# Substitutions in a nanobody against a DUF305 domain-containing protein

The target is a DUF305 domain-containing protein from Pseudomonadota.

Target sequence: MRKLPFFPLLMLMIPLLAGAADTHHEMAGMNEENNSGTLSAASKAYLDSMKNMHQQMDAGVRADDPDVAFAQGMIPHHEGAIHMAEVELKYGKDPAMRKLAENVISAQKAEIATMQQWLAAHGQKK

Starting nanobody, numbered sequentially along its chain: QVQLQESGGGLVQAGGSLRLSCAASGNIFSNAIMGWYRQAPGKERELVAGILIYGITIYADSVKGRFTISRDNAKNTVYLQMNSLKPEDTAVYYCAVIKPGYGSSYKVTTYWGQGTQVTVSS

In silico complex, binder last:
């Protein structure tokens, strides 16, 4: 009895023979300002929602106490996720995705409230 | 060194409004979690409203739609606008700033204000 061999996916490479006729497109594609100018308003807003999130998460998780590190890392994570969900509610049109974004906001605000109250009670008082 | 000073508490009739202010000394508003907490007699201190580093606001269910937290970074001040006040809102209100802890440093540091009394009469 023989095992079936691999079915290699032989995809036809669709050569992009746009070369000779579209030299202007190549030059335009190399311009950083043109690339920045081609992003949708929604895409720019999503990128802004992620601003500094990684720095705050990195700072937060460095605590020696693993429970503190969890709360300190997850609060900035959730803030970024809520901002992204708000972008969906501003620009998005699909009812299912908009409903999902509403649920994200509600659930993660409740989780942040729990973590913020816990941190306040477990921080050293000054 | 961080110091927090609350103001704007007092006695108010049910249905009335108050605006609390919390002025912070020091450069703490960037990368800090801020909030208003309250403690009624015989109860634990509870979060009322929070404002996060990038402007997301959170509220306790009991105050949603009535209270609004905001901040003015240029003045190092956080505010709590309290509308439609109820007798059950009576408490000492505390401003707090949570500063993250690092590595071998200590637990997260929470800076508390002295508190301001809010009393809502029926």
């Amino acid at each position: 009895m023989r095992k079936l061999p691999f079915f290699p996916l032989l995809m036809l490479m669709i050569p992009l023979l746009a070369g000779a006729a579209d030299t202007h497109h190549e030059m335009a594609g190399m311009n950083e300002e043109n690339n920045s100018g081609t992003l949708s308003a929604a895409s720019k807003a999503y990128l802004d929602s992620m601003k500094n999130m990684h720095q705050q998460m990195d700072a937060g998780v460095r605590a020696d106490d693993p429970d503190v590190a969890f709360a300190q890392g997850m609060i900035p994570h959730h803030e970024g996720a809520i901002h992204m969900a708000e972008v969906e509610l501003k620009y998005g049109k699909d009812p299912a995705m908009r409903k999902l974004a509403e649920n994200v906001i509600s659930a993660q605000k409740a989780e942040i409230a729990t973590m913020q109250q816990w941190l306040a009670a477990h921080g050293q008082k000054k | 060194q961080v110091q927090l000073q609350e103001s704007g508490g007092g006695l108010v009739q049910a249905g009335g409004s108050l605006r609390l202010s919390c002025a912070a000394s020091g450069n703490i508003f960037s990368n800090a979690i801020m909030g208003w907490y309250r403690q009624a007699p015989g109860k634990e201190r509870e979060l009322v409203a929070g404002i996060l580093i990038y402007g997301i606001t959170i509220y306790a269910d009991s105050v949603k739609g009535r209270f609004t937290i905001s901040r003015d970074n240029a003045k190092n001040t956080v505010y709590l606008q309290m509308n439609s006040l109820k007798p059950e809102d009576t408490a000492v209100y505390y401003c707090a700033v949570i500063k993250p802890g690092y590595g071998s440093s200590y637990k997260v540091t929470t800076y508390w204000g002295q508190g301001t009394q809010v009393t809502v009469s029926s």

All structures and outcomes here come from computational prediction, not from measurement.

## L52->F + G101->K

The binder's L52, in CDR2, rests against target I75, E79 and I112, while the backbone of its G101, in CDR3, hydrogen-bonds to target Q72. With L52->F + G101->K, does the nanobody bind the target better or worse than the starting design?

Far worse, the prediction says, so the start remains the running best. The variant has no reliably modelled placement on the target. Both substitutions add bulk and may crowd the interface, but their effects cannot be separated.

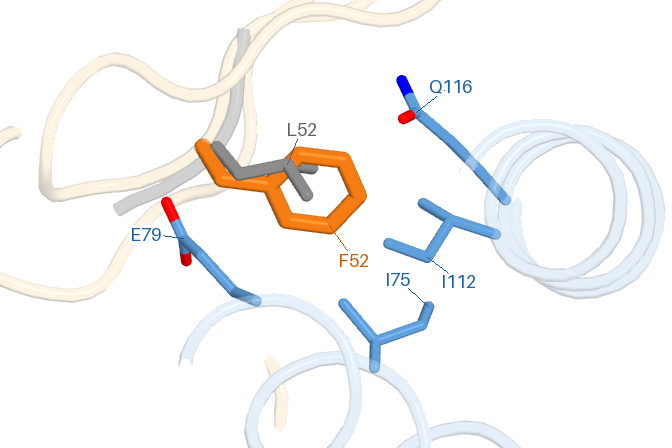
L52->F overlaid on the earlier pose, with the old side chain gray, the new one orange, and target I75, E79, I112 and Q116 blue. Here and below, any dashes link polar atoms that lie close in one sampled model; a bond that most other predictions lack is treated as absent in the text.

## T57->W

The binder's T57, in CDR2, only grazes target K109. Is the T57->W variant a stronger binder?

No, it is predicted to be weaker and is dropped. The tryptophan finds no lasting contact, and the nanobody sits differently on the target. The large ring may disturb CDR2, though the contacts offer no direct explanation.

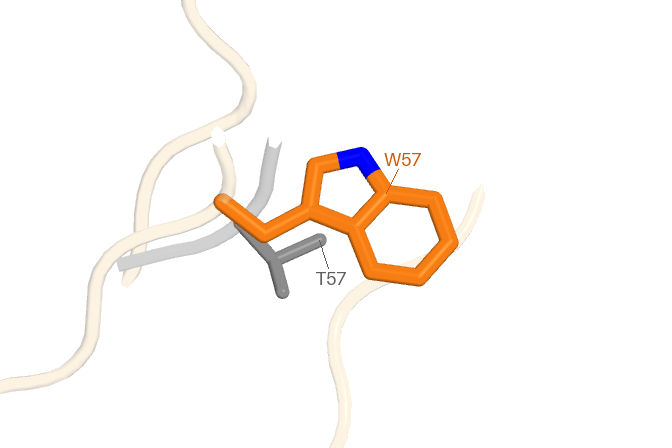
T57->W, with the old binder overlaid on the new pose and no target residue near enough to draw.

## K107->R + T110->K

In the binder's CDR3, K107 has no consistent partner, while T110 forms backbone-to-backbone hydrogen bonds with target Q124 and K126. How does predicted affinity change with K107->R + T110->K?

Predicted affinity falls, and neither substitution is kept. R107 lies against target Q124, and K110 hydrogen-bonds to the backbone of target L119, A120 and H122. These contacts may not repay the backbone pairing with the target's tail that is lost at binder positions 108 and 110.

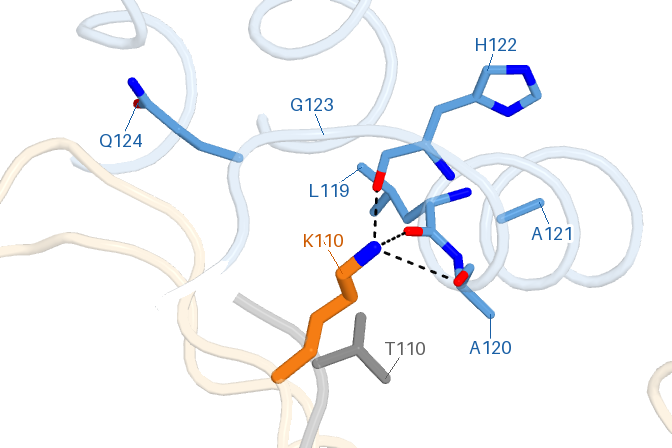
T110->K beside the target stretch from L119 to Q124.

## I53->F + G101->D

The binder's I53, in CDR2, touches target Q56 and hydrogen-bonds through its backbone to E79, as binder G101 does to target Q72. Which binds more strongly, I53->F + G101->D or the running best?

The running best is predicted to, and it stays. F53 keeps the old contacts and adds target P76, but D101 holds on to nothing, and binder G103 loses its backbone bond to target R62. Replacing a flexible glycine may unsettle CDR3, although the phenylalanine could also contribute.

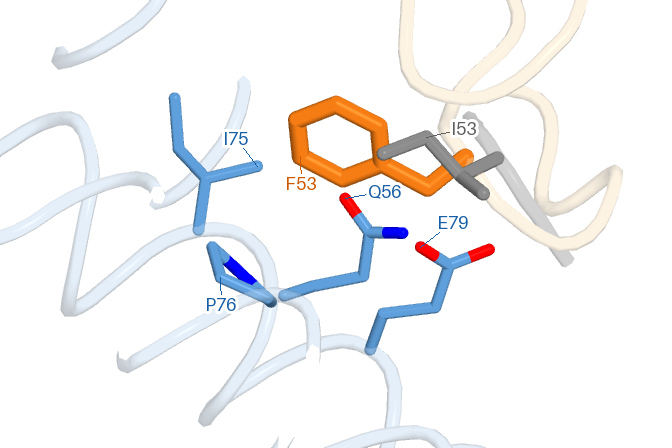
I53->F among target Q56, I75, P76 and E79.

## G50->E + I58->S

In the binder's CDR2, G50 brushes target Q116, and I58 nestles against target K109, I112 and A113. Does the G50->E + I58->S variant bind the target better or worse than the running best?

Modelled binding is far worse, and the pair is discarded. No dependable arrangement of the complex emerges. Serine gives up a nonpolar surface suited to this helix, while glutamate puts bulk and charge where there was no side chain. Either could be responsible.

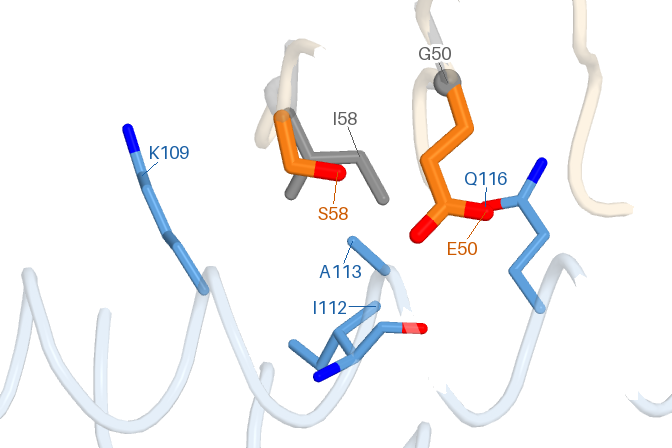
G50->E + I58->S overlaid on the earlier pose, near target K109, I112, A113 and Q116.

## I33->R + Y106->W

The binder's I33, in CDR1, leans on target Q116, while its Y106, in CDR3, makes no regular contact. Is I33->R + Y106->W a stronger binder?

Yes, it is predicted to be stronger and becomes the running best. In a shifted pose, R33 forms a salt bridge with target E79, hydrogen-bonds to Q56 and lies along I75. W106 meets target A59 and R62. Arginine's long stem and positive tip seem well matched to a nonpolar residue beside an acid, but this variant alone cannot divide the credit.

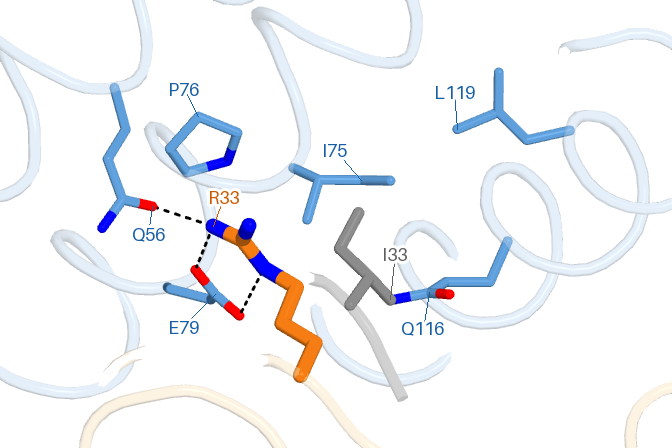
I33->R with target Q56, I75, E79 and Q116 among its neighbours.

## R33->L + I58->L

The binder's R33 now engages target Q56, I75 and E79, and its I58 covers target K109, I112 and A113. What does R33->L + I58->L do to predicted affinity?

Predicted affinity falls steeply, so the running best stands. The pose shifts, with L58 keeping the same partners and L33 touching only target I75. The lost salt bridge and hydrogen bond are the likelier cause, though the altered branching at position 58 may matter too.

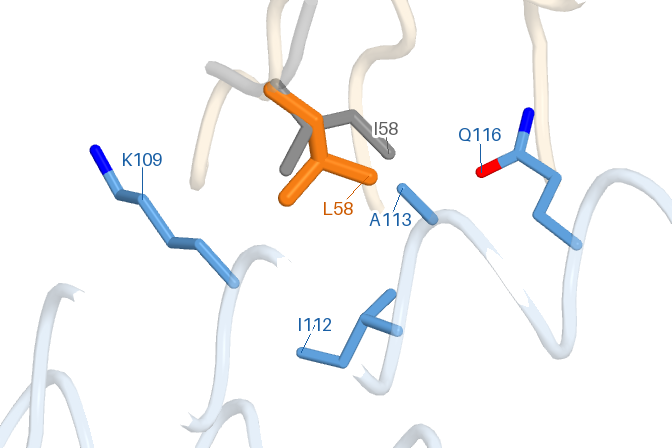
I58->L against target K109, I112, A113 and Q116.

## L52->Y + Y54->L

In CDR2, binder L52 touches target E79 and I112. Binder Y54 rests on target E79 and H83 and hydrogen-bonds to the backbone of S49. Which holds the target more strongly, L52->Y + Y54->L or the running best?

The running best, by a wide predicted margin, and it is retained. Y52 adds target I75 and Q116, and L54 reaches target M53 and P76. However, the pose moves and binder R33 loses its salt bridge and its hydrogen bond to target Q56. Leucine also lacks tyrosine's hydroxyl, and the new packing apparently cannot offset these polar losses.

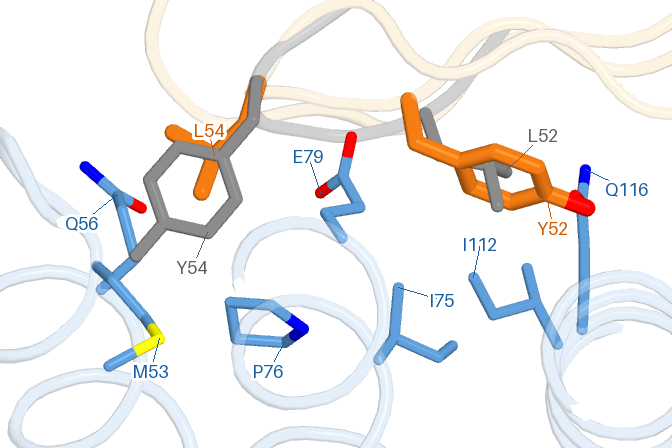
L52->Y + Y54->L near target M53, I75, P76, E79 and I112, with the old binder overlaid on the new pose.

## R33->E + V108->R

The binder's R33 pairs with target E79 and contacts Q56 and I75, while its V108, in CDR3, sits against target Q72. Does the nanobody hold the target better or worse with R33->E + V108->R?

Binding is computed to be far worse, and the variant is set aside. The nanobody cannot be placed with confidence. Glutamate would plausibly repel target E79, and the long, charged arginine may also fit poorly in valine's place.

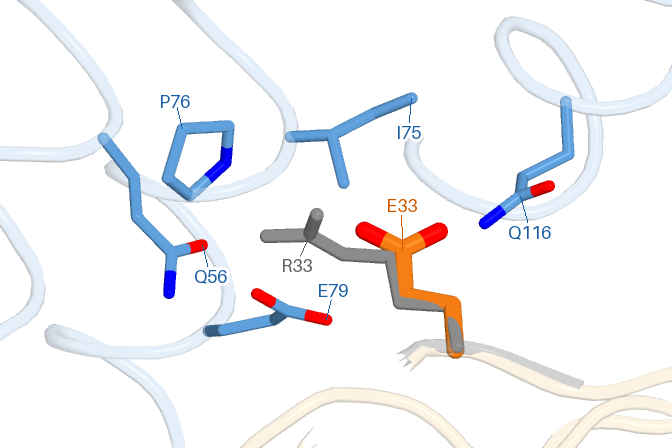
R33->E overlaid on the earlier pose, near target Q56, I75 and E79.

## R33->A

Alanine trims away most of the binder side chain that reaches target Q56, I75 and E79. Is the R33->A variant a stronger binder?

No, predicted binding is much weaker, so arginine stays. A33 only skims target Q116, the pose shifts, and binder I53 and P100 come away from target E79 and Q56, respectively. As a lone substitution, this suggests that arginine both supplies its own bonds and helps position the neighbouring loops.

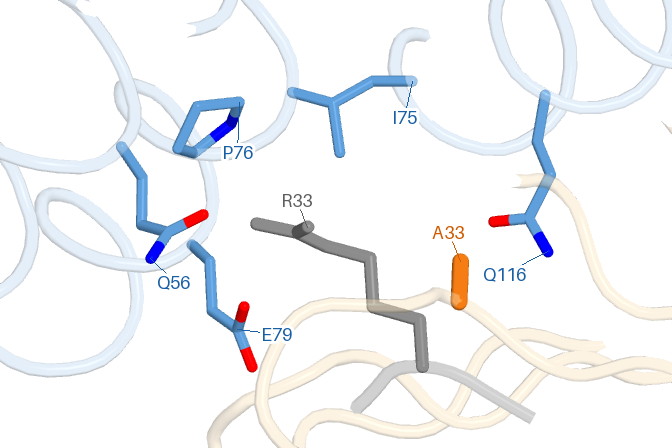
R33->A with target Q56, I75, P76, E79 and Q116.

## R33->Y

Tyrosine puts a large, neutral ring where binder R33 meets target Q56, I75 and E79. How does predicted affinity respond to R33->Y?

Predicted affinity drops sharply, and tyrosine is not adopted. Y33 still touches target I75, but reproduces neither the hydrogen bond to Q56 nor the salt bridge with E79. Bulk and a hydroxyl appear to be poor replacements for a positively charged tip.

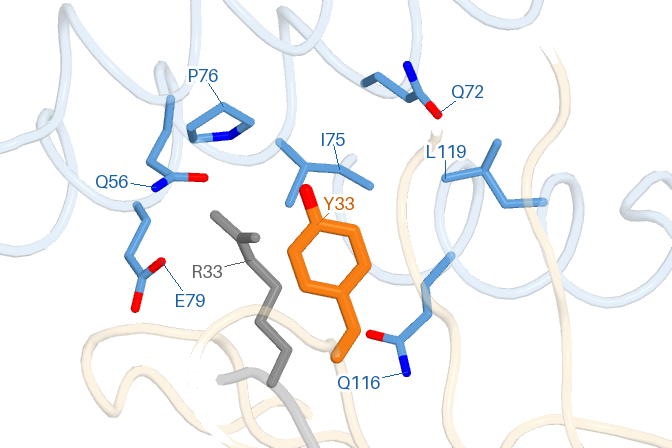
R33->Y amid target residues including Q56, Q72, I75 and E79.

## R33->F + P100->K

Target Q56 contacts both the binder's P100, in CDR3, and its R33, which also reaches target I75 and E79. Which binds more tightly, R33->F + P100->K or the running best?

The running best is expected to bind more tightly and keeps its place. F33 settles on target Q116 and K100 on target Q72, so both leave Q56. The missing salt bridge probably contributes, but the contacts do not explain why this costs less than tyrosine alone.

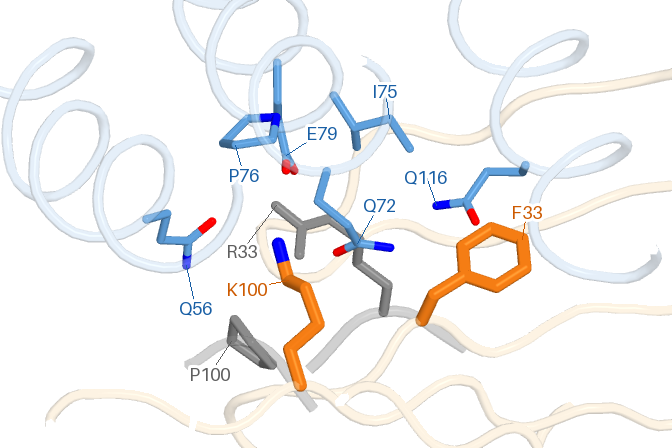
R33->F + P100->K near target Q56, Q72, E79 and Q116.

## R33->I

Restoring the binder's original isoleucine removes the arginine that engages target Q56, I75 and E79, while leaving binder W106 in place. Does the R33->I variant bind better or worse than the running best?

Worse, according to the prediction, so R33 is carried forward. I33 touches target I75 and Q116, and the shifted pose recovers some starting contacts, including binder M34's backbone bond to target Q116. This reversal isolates a benefit of arginine over isoleucine, most likely from its polar bonds.

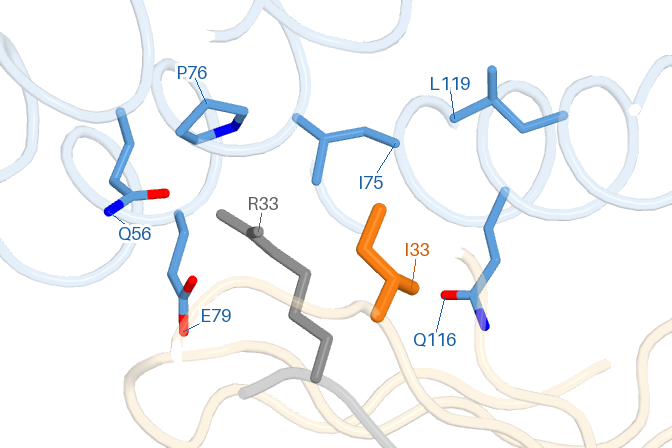
R33->I beside target Q56, I75, E79 and Q116.

## L52->M + I58->V

The binder's L52 lies against target E79 and I112, and its I58 against target K109, I112 and A113. Is L52->M + I58->V a stronger binder?

No, it is modelled as weaker and is not kept. M52 adds target I75 and Q116, and V58 retains its partners. Yet the pose shifts, binder R33 and I53 no longer pack against target E79, and binder Y54 loses its bond to target S49. Even conservative substitutions may disturb the fit around E79.

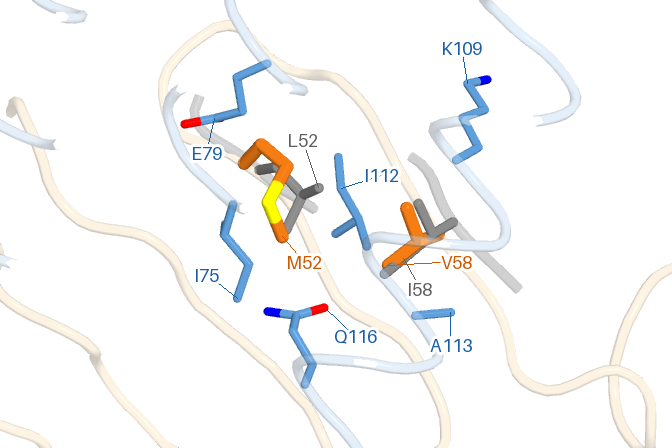
L52->M + I58->V facing target I75, E79, K109, I112, A113 and Q116.

## R33->Y + Y102->F

Binder R33 contacts target Q56, I75 and E79, whereas binder Y102, in CDR3, only brushes target Q55 and A59. What happens to predicted affinity with R33->Y + Y102->F?

Predicted affinity falls a long way, leaving the running best unchanged. The pose shifts, Y33 keeps only target I75, and F102 has no stable partner. Since R33->Y alone causes a large loss, it could account for this one, and the effect of removing Y102's hydroxyl remains unclear.

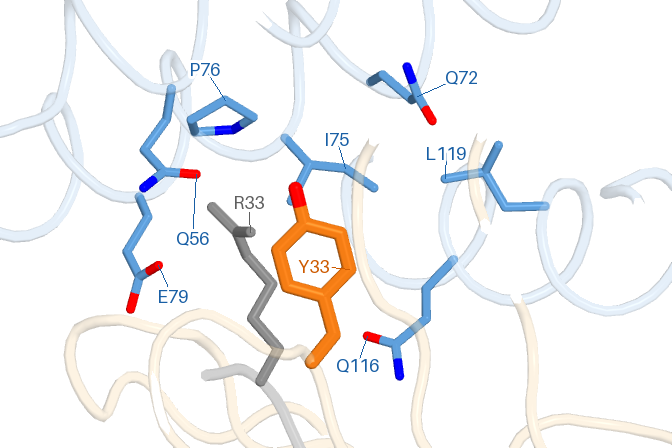
R33->Y with nearby target Q56, I75, E79 and Q116.

## W106->Q

The binder's W106, in CDR3, lies against target A59 and R62. Which binds more strongly, W106->Q or the running best?

The variant is predicted to be stronger and becomes the running best. Q106 only grazes target A59, while binder S104 now rests on target R62. A smaller, polar side chain may let the loop settle more comfortably, though the contacts explain little of the gain. Tryptophan's packing appears to be dispensable.

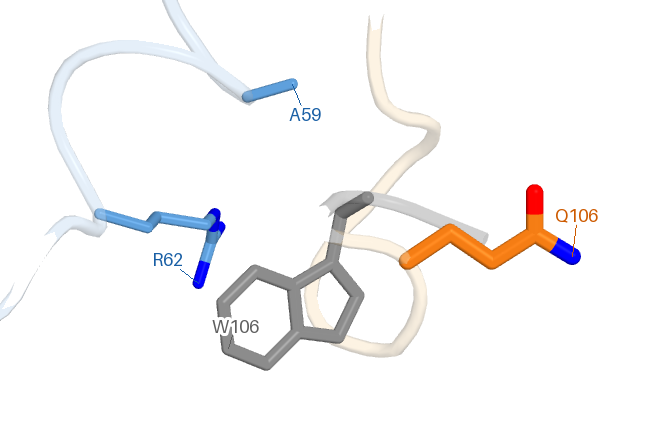
W106->Q next to target A59 and R62.

## L52->G + I53->H

The binder's L52 and I53 both press on target E79, and L52 also reaches target I112. After L52->G + I53->H, does the nanobody bind the target better or worse?

Predicted binding is far worse, and both substitutions are rejected. G52 hardly reaches target E79, and H53 turns to target Q56. In the shifted pose, binder R33 trades its hydrogen bond to target Q56 for one to Q116. Removing the nonpolar side chains around E79 may deprive the arginine of support.

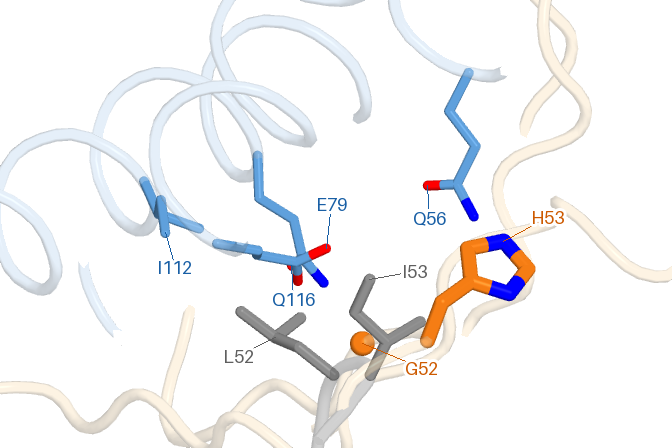
L52->G + I53->H near target Q56, E79, I112 and Q116.

## I33->R + Y106->Q and what this target wants

The best design overall carries I33->R + Y106->Q. It is predicted to bind far better than the start, although its modelled interface is only moderately confident.

Final sequence: QVQLQESGGGLVQAGGSLRLSCAASGNIFSNARMGWYRQAPGKERELVAGILIYGITIYADSVKGRFTISRDNAKNTVYLQMNSLKPEDTAVYYCAVIKPGYGSSQKVTTYWGQGTQVTVSS

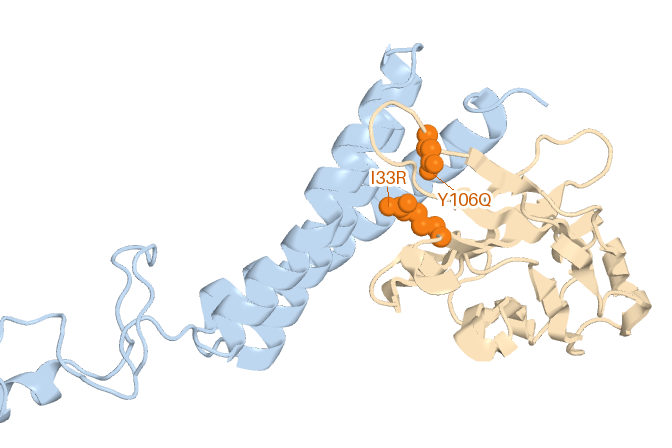
The whole final complex, with the target pale blue, the binder pale orange, and the side chains from I33->R + Y106->Q as orange spheres.

The predictions most clearly favor arginine at binder position 33, where it pairs with target E79, hydrogen-bonds to Q56 and lies along I75. Every variant with a small, aliphatic, aromatic or acidic replacement fares worse.

In CDR2, they favor keeping aliphatic L52, I53 and I58 against the target helices bearing E79 and I112, with Y54 reaching target S49 and H83. That evidence comes from paired substitutions, so each preference is less certain. Binder I56 and framework residues Y37, R45, L47 and W112 also contact the target, but no variant tests them.

In CDR3, the predictions favor glutamine over tryptophan at position 106 and, more tentatively, keeping P100, G101, V108 and T110. They argue against tryptophan at binder position 57, and against gaining extra packing at the expense of the contacts around target E79 and Q56.